# Side-chain replacements in a minibinder against molybdopterin synthase

The target was the catalytic subunit of molybdopterin synthase from Brevundimonas.

Target sequence: MIRITQDPIDAAELLRGFCQDRLDTGAVVSFTGLTRGRTGDRTVDALTLEAYPGFTERVMEEIEADARARFDIQDALTVHRWGTIAVGEPVIFVAVAAAHRRSAFEAADFLMDHFKTRAPFWKREDGPDGRRWIEPRDQDHADLTRWAEETP

Starting binder sequence: MLEEREPEVNVKINAPDEEDLRALAEFIPFAVRKGIFIAAQKMAKSGKDVAEVTFIYSYMKGRRLVQFRLDLTIRDRGGKVIVDVEVTQIR

Co-folded model of the target and the binder:
Amino acid sequence: MIRITQDPIDAAELLRGFCQDRLDTGAVVSFTGLTRGRTGDRTVDALTLEAYPGFTERVMEEIEADARARFDIQDALTVHRWGTIAVGEPVIFVAVAAAHRRSAFEAADFLMDHFKTRAPFWKREDGPDGRRWIEPRDQDHADLTRWAEETP
Amino acid sequence: MLEEREPEVNVKINAPDEEDLRALAEFIPFAVRKGIFIAAQKMAKSGKDVAEVTFIYSYMKGRRLVQFRLDLTIRDRGGKVIVDVEVTQIR
Repeated sequence: MIRITQDPIDAAELLRGFCQDRLDTGAVVSFTGLTRGRTGDRTVDALTLEAYPGFTERVMEEIEADARARFDIQDALTVHRWGTIAVGEPVIFVAVAAAHRRSAFEAADFLMDHFKTRAPFWKREDGPDGRRWIEPRDQDHADLTRWAEETP
Repeated sequence: MLEEREPEVNVKINAPDEEDLRALAEFIPFAVRKGIFIAAQKMAKSGKDVAEVTFIYSYMKGRRLVQFRLDLTIRDRGGKVIVDVEVTQIR
């Protein structure tokens, strides 16, 4: 299940709800992404994530479908925040349920690699000098290749 | 504002199969919109009336990773925004 929201993410509540009433699940793996690490102290004016309504969810649903087709998982939940997000607040929560831990870990890792690169969110810094759009990093797309089978 | 004008968009694709075309057709409007915002930023800094912006679009065909590079050239021609998009498969 994919949900995007401007509301704050409560990762502990989401994890508790996701684990509830599961009778044939052997593993749950979750990941919580926070709004950035930093090197040293600095003031942040605003960090804004923008989405493209309808399209962003559809791409993320395709990514979840890719994971379900590739790994033996029973369920997945992704909640991704957009809008202006304070430093240290969660931006994404991912949970995966499976019979066995390897499938759950691998699917969660796959989901995060693909959400980071393929999901059409964009980061904007708003400051006194105006808006600054952040271009995607090439290294993130290179990380996807570890999930690819070679073409014959 | 550059981003407030309706652009003329010209697309050149070295045609992949129908699935690739459908995926690219959904992505290209997003890339053009984001590209115009980035181009406006670059033009303001450079003082030029042209900017280049690159995007990578990736998706899975079964267990194969497919990747396209979208090279956008965005021009401000006296109140008209022209976006040329060249799509190259890179994986």

All structures and binding outcomes described here were computed rather than measured.

## The first helix and second strand

The first mutant combined F30R and Y59F, and its predicted effect on binding was a large reduction relative to the parent sequence (the best design so far, here the starting binder). On the binder's first helix, F30 had rested against target Y52, F55 and P120, while Y59, on the second strand, only grazed target R118. The mutant could not be placed reliably on the target. A charge in that hydrophobic patch was a plausible cause, but the two replacements could not be separated.

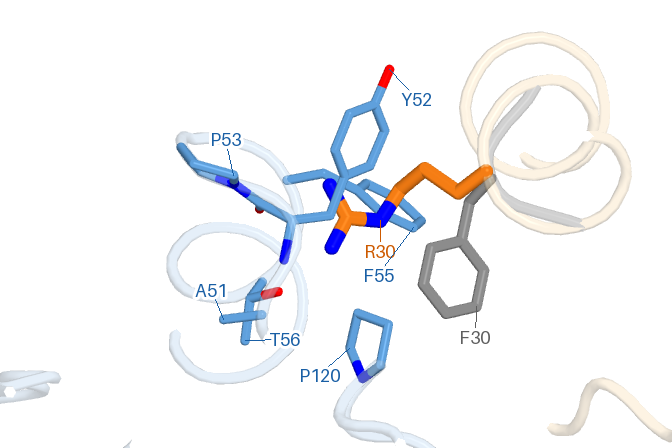
F30R laid onto the parent's pose near target Y52, F55 and P120, with the old side chain gray, the new one orange and target residues blue. In every panel, a dashed line is a polar contact in that particular model; only those that persist from model to model count as bonds in the text.

Y57W seemed not to matter for predicted binding, and was not kept. Binder Y57 had made no steady contact from the second strand, whereas the larger tryptophan reached target F55 and V59. Elsewhere, binder F30 gained target W122 and binder L65 lost target A148, among other shifts. Added contact did not by itself make a better design.

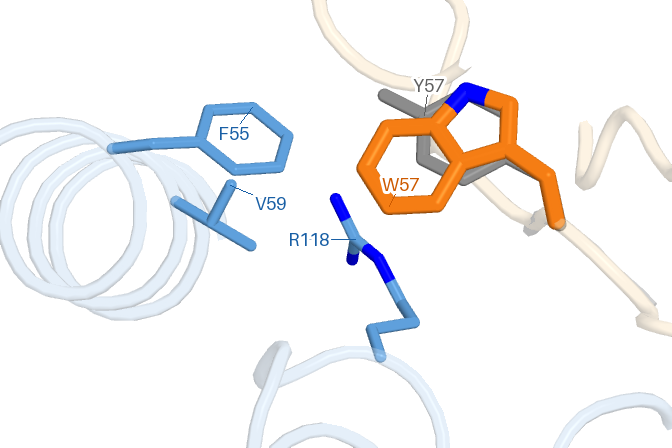
Y57W with target F55, V59 and R118.

The pair F27E and F37V appeared strongly detrimental to predicted binding. Both phenylalanines of the binder's helix had met aromatic partners, F27 against target F55 and F37 against target W122. With one made acidic and the other shortened, no dependable pose emerged, and either change could have been responsible.

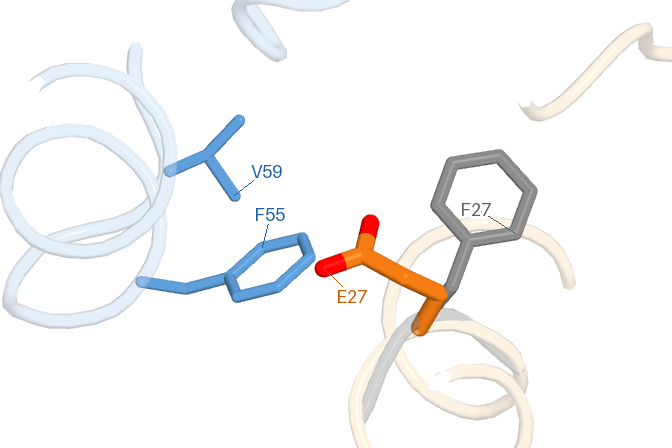
F27E laid onto the parent's pose beside target F55 and V59.

With Q41I and M60H in place, the binder was predicted to hold the target far more loosely. Binder Q41, on the helix, had hydrogen-bonded to the backbone of target W133, which an isoleucine side chain cannot do. Binder M60, on the second strand, had lain against target D66 and H114. The mutant's placement was uncertain, and neither replacement could be singled out.

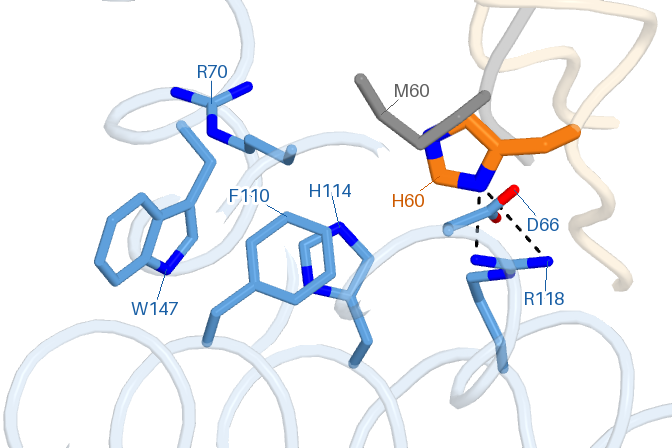
M60H among target D66, R70, H114 and R118.

The binder bearing S58I was predicted to engage the target less tightly than the parent sequence. From the second strand, binder S58 had touched target R118, formed a backbone hydrogen bond with it, and hydrogen-bonded to target H141. No reliable pose was found for isoleucine, whose branched, nonpolar side chain may have crowded this polar site.

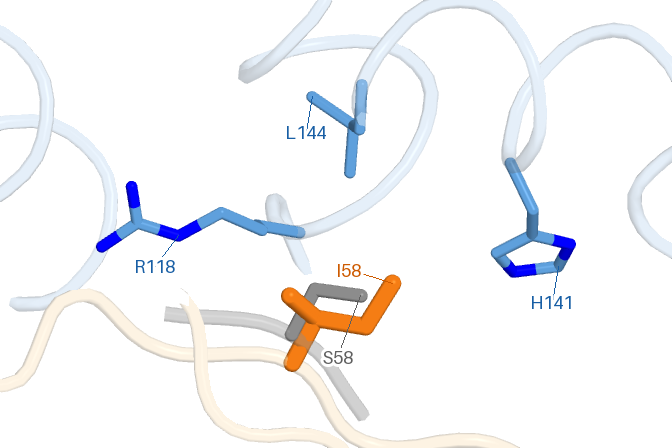
S58I with target R118, H141 and L144.

Under M60R, the modelled interaction was strongly disfavoured. The contacts of binder M60 with target D66 and H114 gave way to an unsettled pose. Arginine might have paired with D66, but target R70 and R118 were also nearby, so a neutral, flexible side chain probably suited the site better.

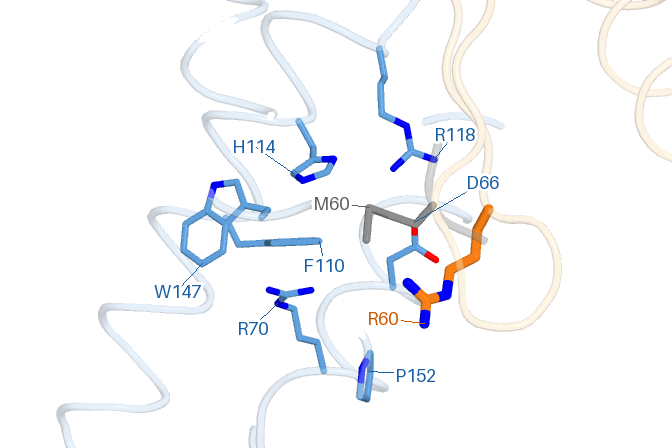
M60R among target D66, R70, H114 and R118.

## The helix along target W122

The predicted effect of F37H together with Y57W was an improvement, and this mutant became the parent sequence. Binder H37 lay against target W122 as phenylalanine had, and binder W57 reached target V59. Because Y57W alone had been neutral, the gain probably came from histidine, on its own or in concert with the tryptophan. Histidine kept a flat ring while adding polarity, although the contacts did not show why that helped.

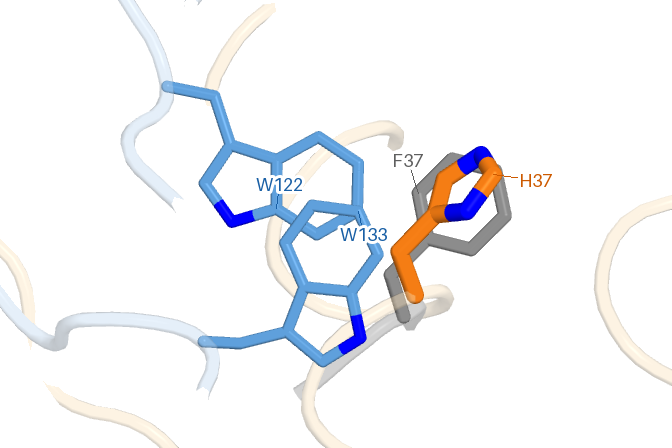
F37H beside target W122 and W133.

F30K seemed to hurt predicted binding badly. In the parent sequence, binder F30 nestled among target Y52, F55, P120 and F121, and with lysine there the complex had no trustworthy arrangement. As with the earlier arginine, the likely problem was a charge where the target offered rings to pack against.

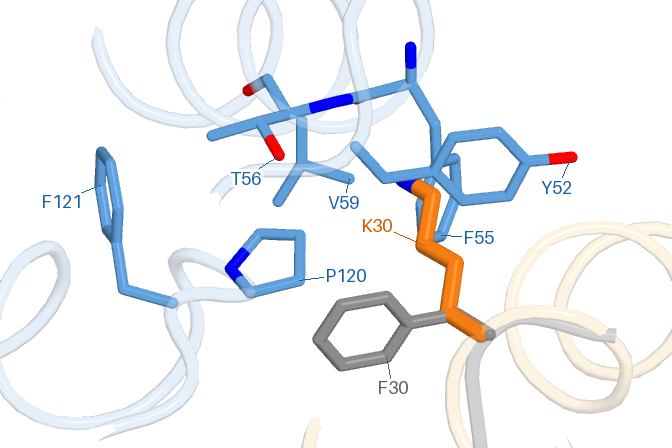
F30K laid onto the parent's pose among target Y52, F55, P120 and F121.

K34N appeared beneficial to predicted binding and was carried forward. Binder position 34 touched target W122 both before and after. Backbone hydrogen bonds appeared between binder F30 and target W122 and between binder I56 and target H141. Binder W57 also gained target F55, while binder H37 lost W122. The shorter, uncharged asparagine may have let the helix settle more favourably.

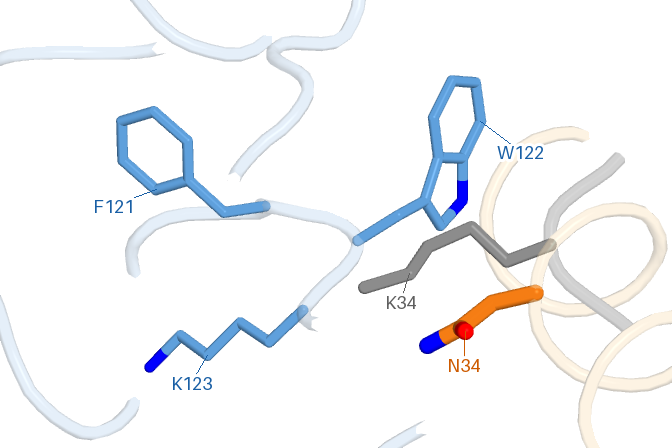
K34N with target F121, W122 and K123.

## The loop and the strand leading into it

With R63L, the binder was predicted to hold the target more loosely. Binder R63, in the loop, had sat near the like charge of target R70, but it also formed a salt bridge and a backbone hydrogen bond with target E149. Leucine merely touched E149, and contacts from binder W57 to target F55 and binder R64 to target T151 disappeared. These losses apparently outweighed any relief from repulsion.

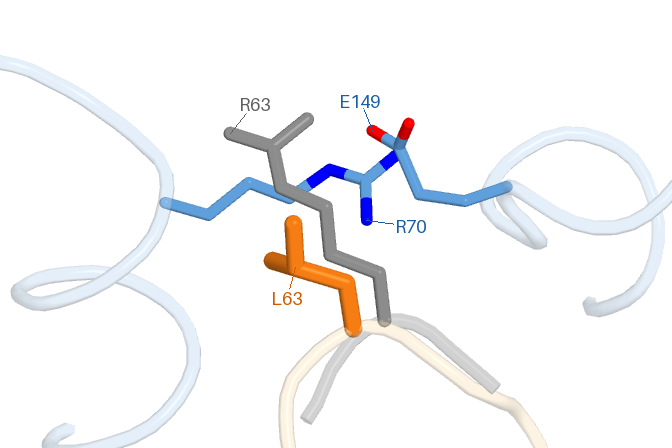
R63L with target R70 and E149.

The binder bearing Y59L was predicted to engage the target more tightly, and it became the parent sequence. Leucine at this second-strand position only brushed target R118, just as tyrosine had. Binder M60, R64 and R91 even lost their contacts with target D66, T151 and T145, respectively. The contacts did not explain the gain.

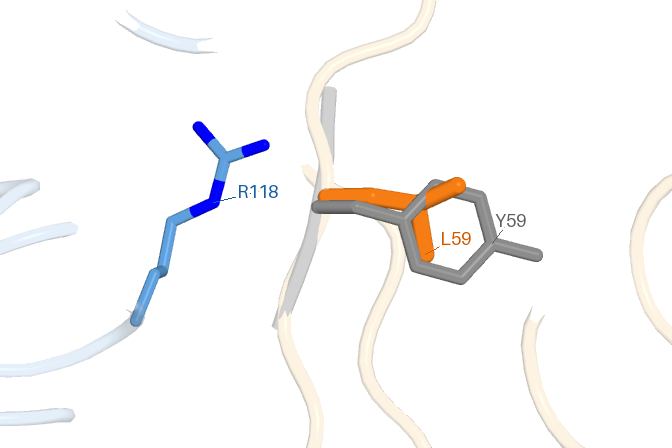
Y59L near target R118.

## Polar and aromatic positions on the helix

Under R33K combined with Q41H, the modelled interaction was strongly disfavoured. Binder R33 had formed a salt bridge with target E50 and leaned on target W122. Lysine kept only the latter contact, despite sharing the charge. Binder Q41 had touched target R132 and W133 and hydrogen-bonded to the W133 backbone, whereas histidine bonded to the backbone of target R131. Binder W57 also lost target F55 and V59. The cost could not be divided between the two replacements.

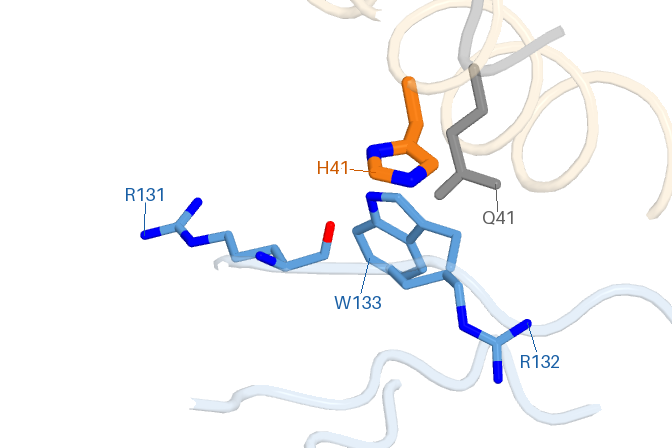
Q41H with target R131, R132 and W133.

The predicted effect of F30Y with R33E was a reduction in binding. Binder Y30 kept target Y52 and the backbone hydrogen bond to target W122, and it gained target F55, but it no longer packed against P120, F121 or W122. Binder E33 hydrogen-bonded to target Y52 and gave up both the E50 salt bridge and the W122 contact. Several new contacts elsewhere evidently did not compensate.

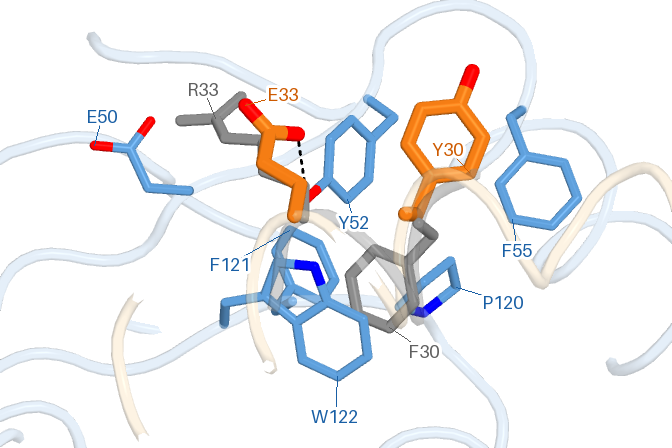
F30Y and R33E with target E50, Y52, F55, P120, F121 and W122.

F27M paired with R33Y seemed to hurt predicted binding severely. Binder M27 still touched target F55 and binder Y33 still touched target W122, but the E50 salt bridge was gone, and binder W57 again lost target F55 and V59. Losing the ring at 27, the charge at 33, or both could have been the cause.

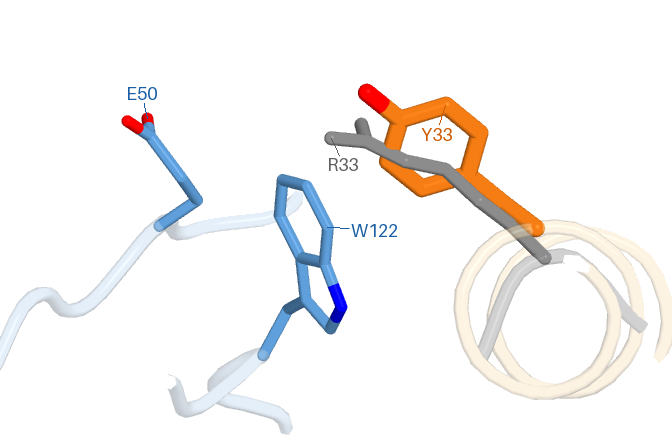
R33Y with target E50 and W122.

F30Y alone appeared detrimental to predicted binding. Binder Y30 retained only target Y52, losing P120, F121 and W122 along with the backbone hydrogen bond. Together with the lysine and arginine results, this suggested a site that disliked polar groups, even a single hydroxyl on the same ring.

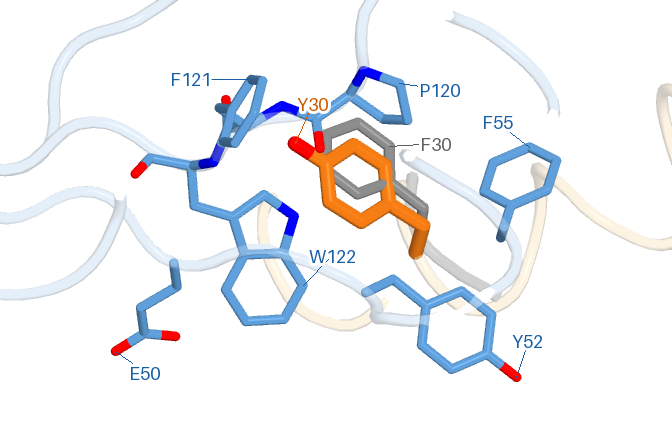
F30Y among target Y52, F55, P120, F121 and W122.

With R33E alone, the binder was predicted to hold the target more loosely. Binder E33 stayed against target W122 but could not pair with the similarly charged target E50. Every replacement tried at position 33 had lost this salt bridge, which suggested that arginine's reach mattered as well as its charge.

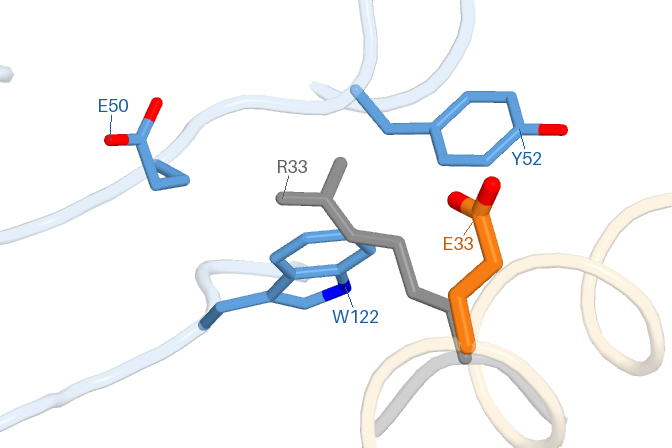
R33E with target E50, Y52 and W122.

## The third strand and the contact with target F55

The binder bearing Q67D was predicted to engage the target far less tightly than the parent sequence. Binder Q67, on the third strand, had only skimmed target H141, and aspartate made no steady contact. Binder R63 gained a salt bridge to target E149, while binder R33 lost its own to target E50. So small a local change hardly explained the drop, although aspartate is generally poorly suited to strands and may have unsettled the sheet.

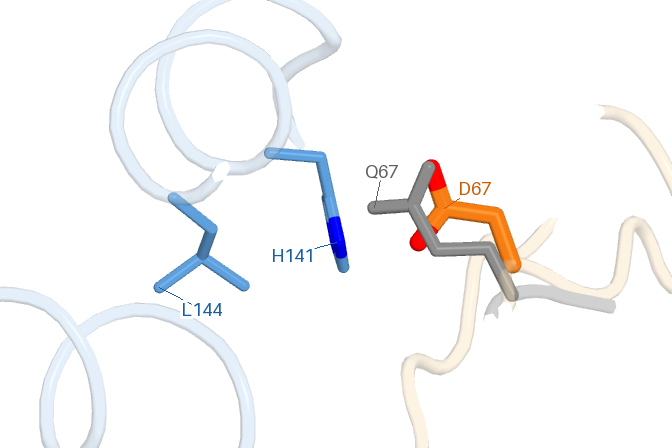
Q67D near target H141 and L144.

Under F27G, the modelled interaction was strongly disfavoured. Binder F27 had packed against target F55, which glycine scarcely reached. Binder F30 lost its backbone hydrogen bond to target W122 and binder W57 lost target V59, although binder H37 regained W122. Glycine may also have loosened the helix, but the missing ring was common to all three mutants at position 27.

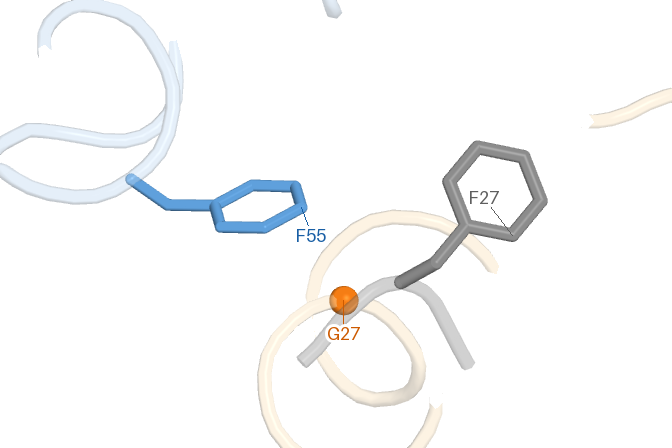
F27G beside target F55.

## What the target wants from a binder

The best design carried K34N, F37H, Y57W and Y59L. It was predicted to bind far better than the starting binder, and its interface was modelled with confidence.

Final binder sequence: MLEEREPEVNVKINAPDEEDLRALAEFIPFAVRNGIHIAAQKMAKSGKDVAEVTFIWSLMKGRRLVQFRLDLTIRDRGGKVIVDVEVTQIR

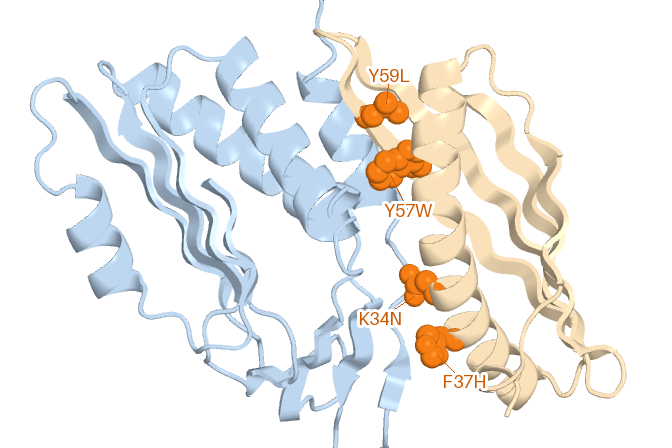
The final complex, with the target pale blue, the binder pale orange and side chains that differ from the start shown as orange spheres.

The predictions favoured a helix with phenylalanines at binder positions 27 and 30, the first against target F55 and the second among target Y52, P120, F121 and W122. They favoured arginine at 33 to pair with target E50, asparagine over lysine at 34 beside target W122, and histidine at 37, which ended against target W133 and helped in the company of W57. Binder Q41 hydrogen-bonded to the W133 backbone, though its replacements were only tested in pairs. Binder E26 and K42 formed salt bridges with target R58 and E135 but were never varied.

Along the binder's strands and loop, the predictions favoured a small, polar serine at 58 against target R118, a neutral methionine at 60 against target H114, and arginine over leucine at 63. Binder W57 covered target F55 and V59, though it brought no gain alone. Binder L59 and Q67 were preferred for reasons their contacts left unclear.

The predictions argued against charge or a hydroxyl at binder position 30, removing the ring at 27, an acid at 33 or 67, branched bulk at 58, and arginine at 60.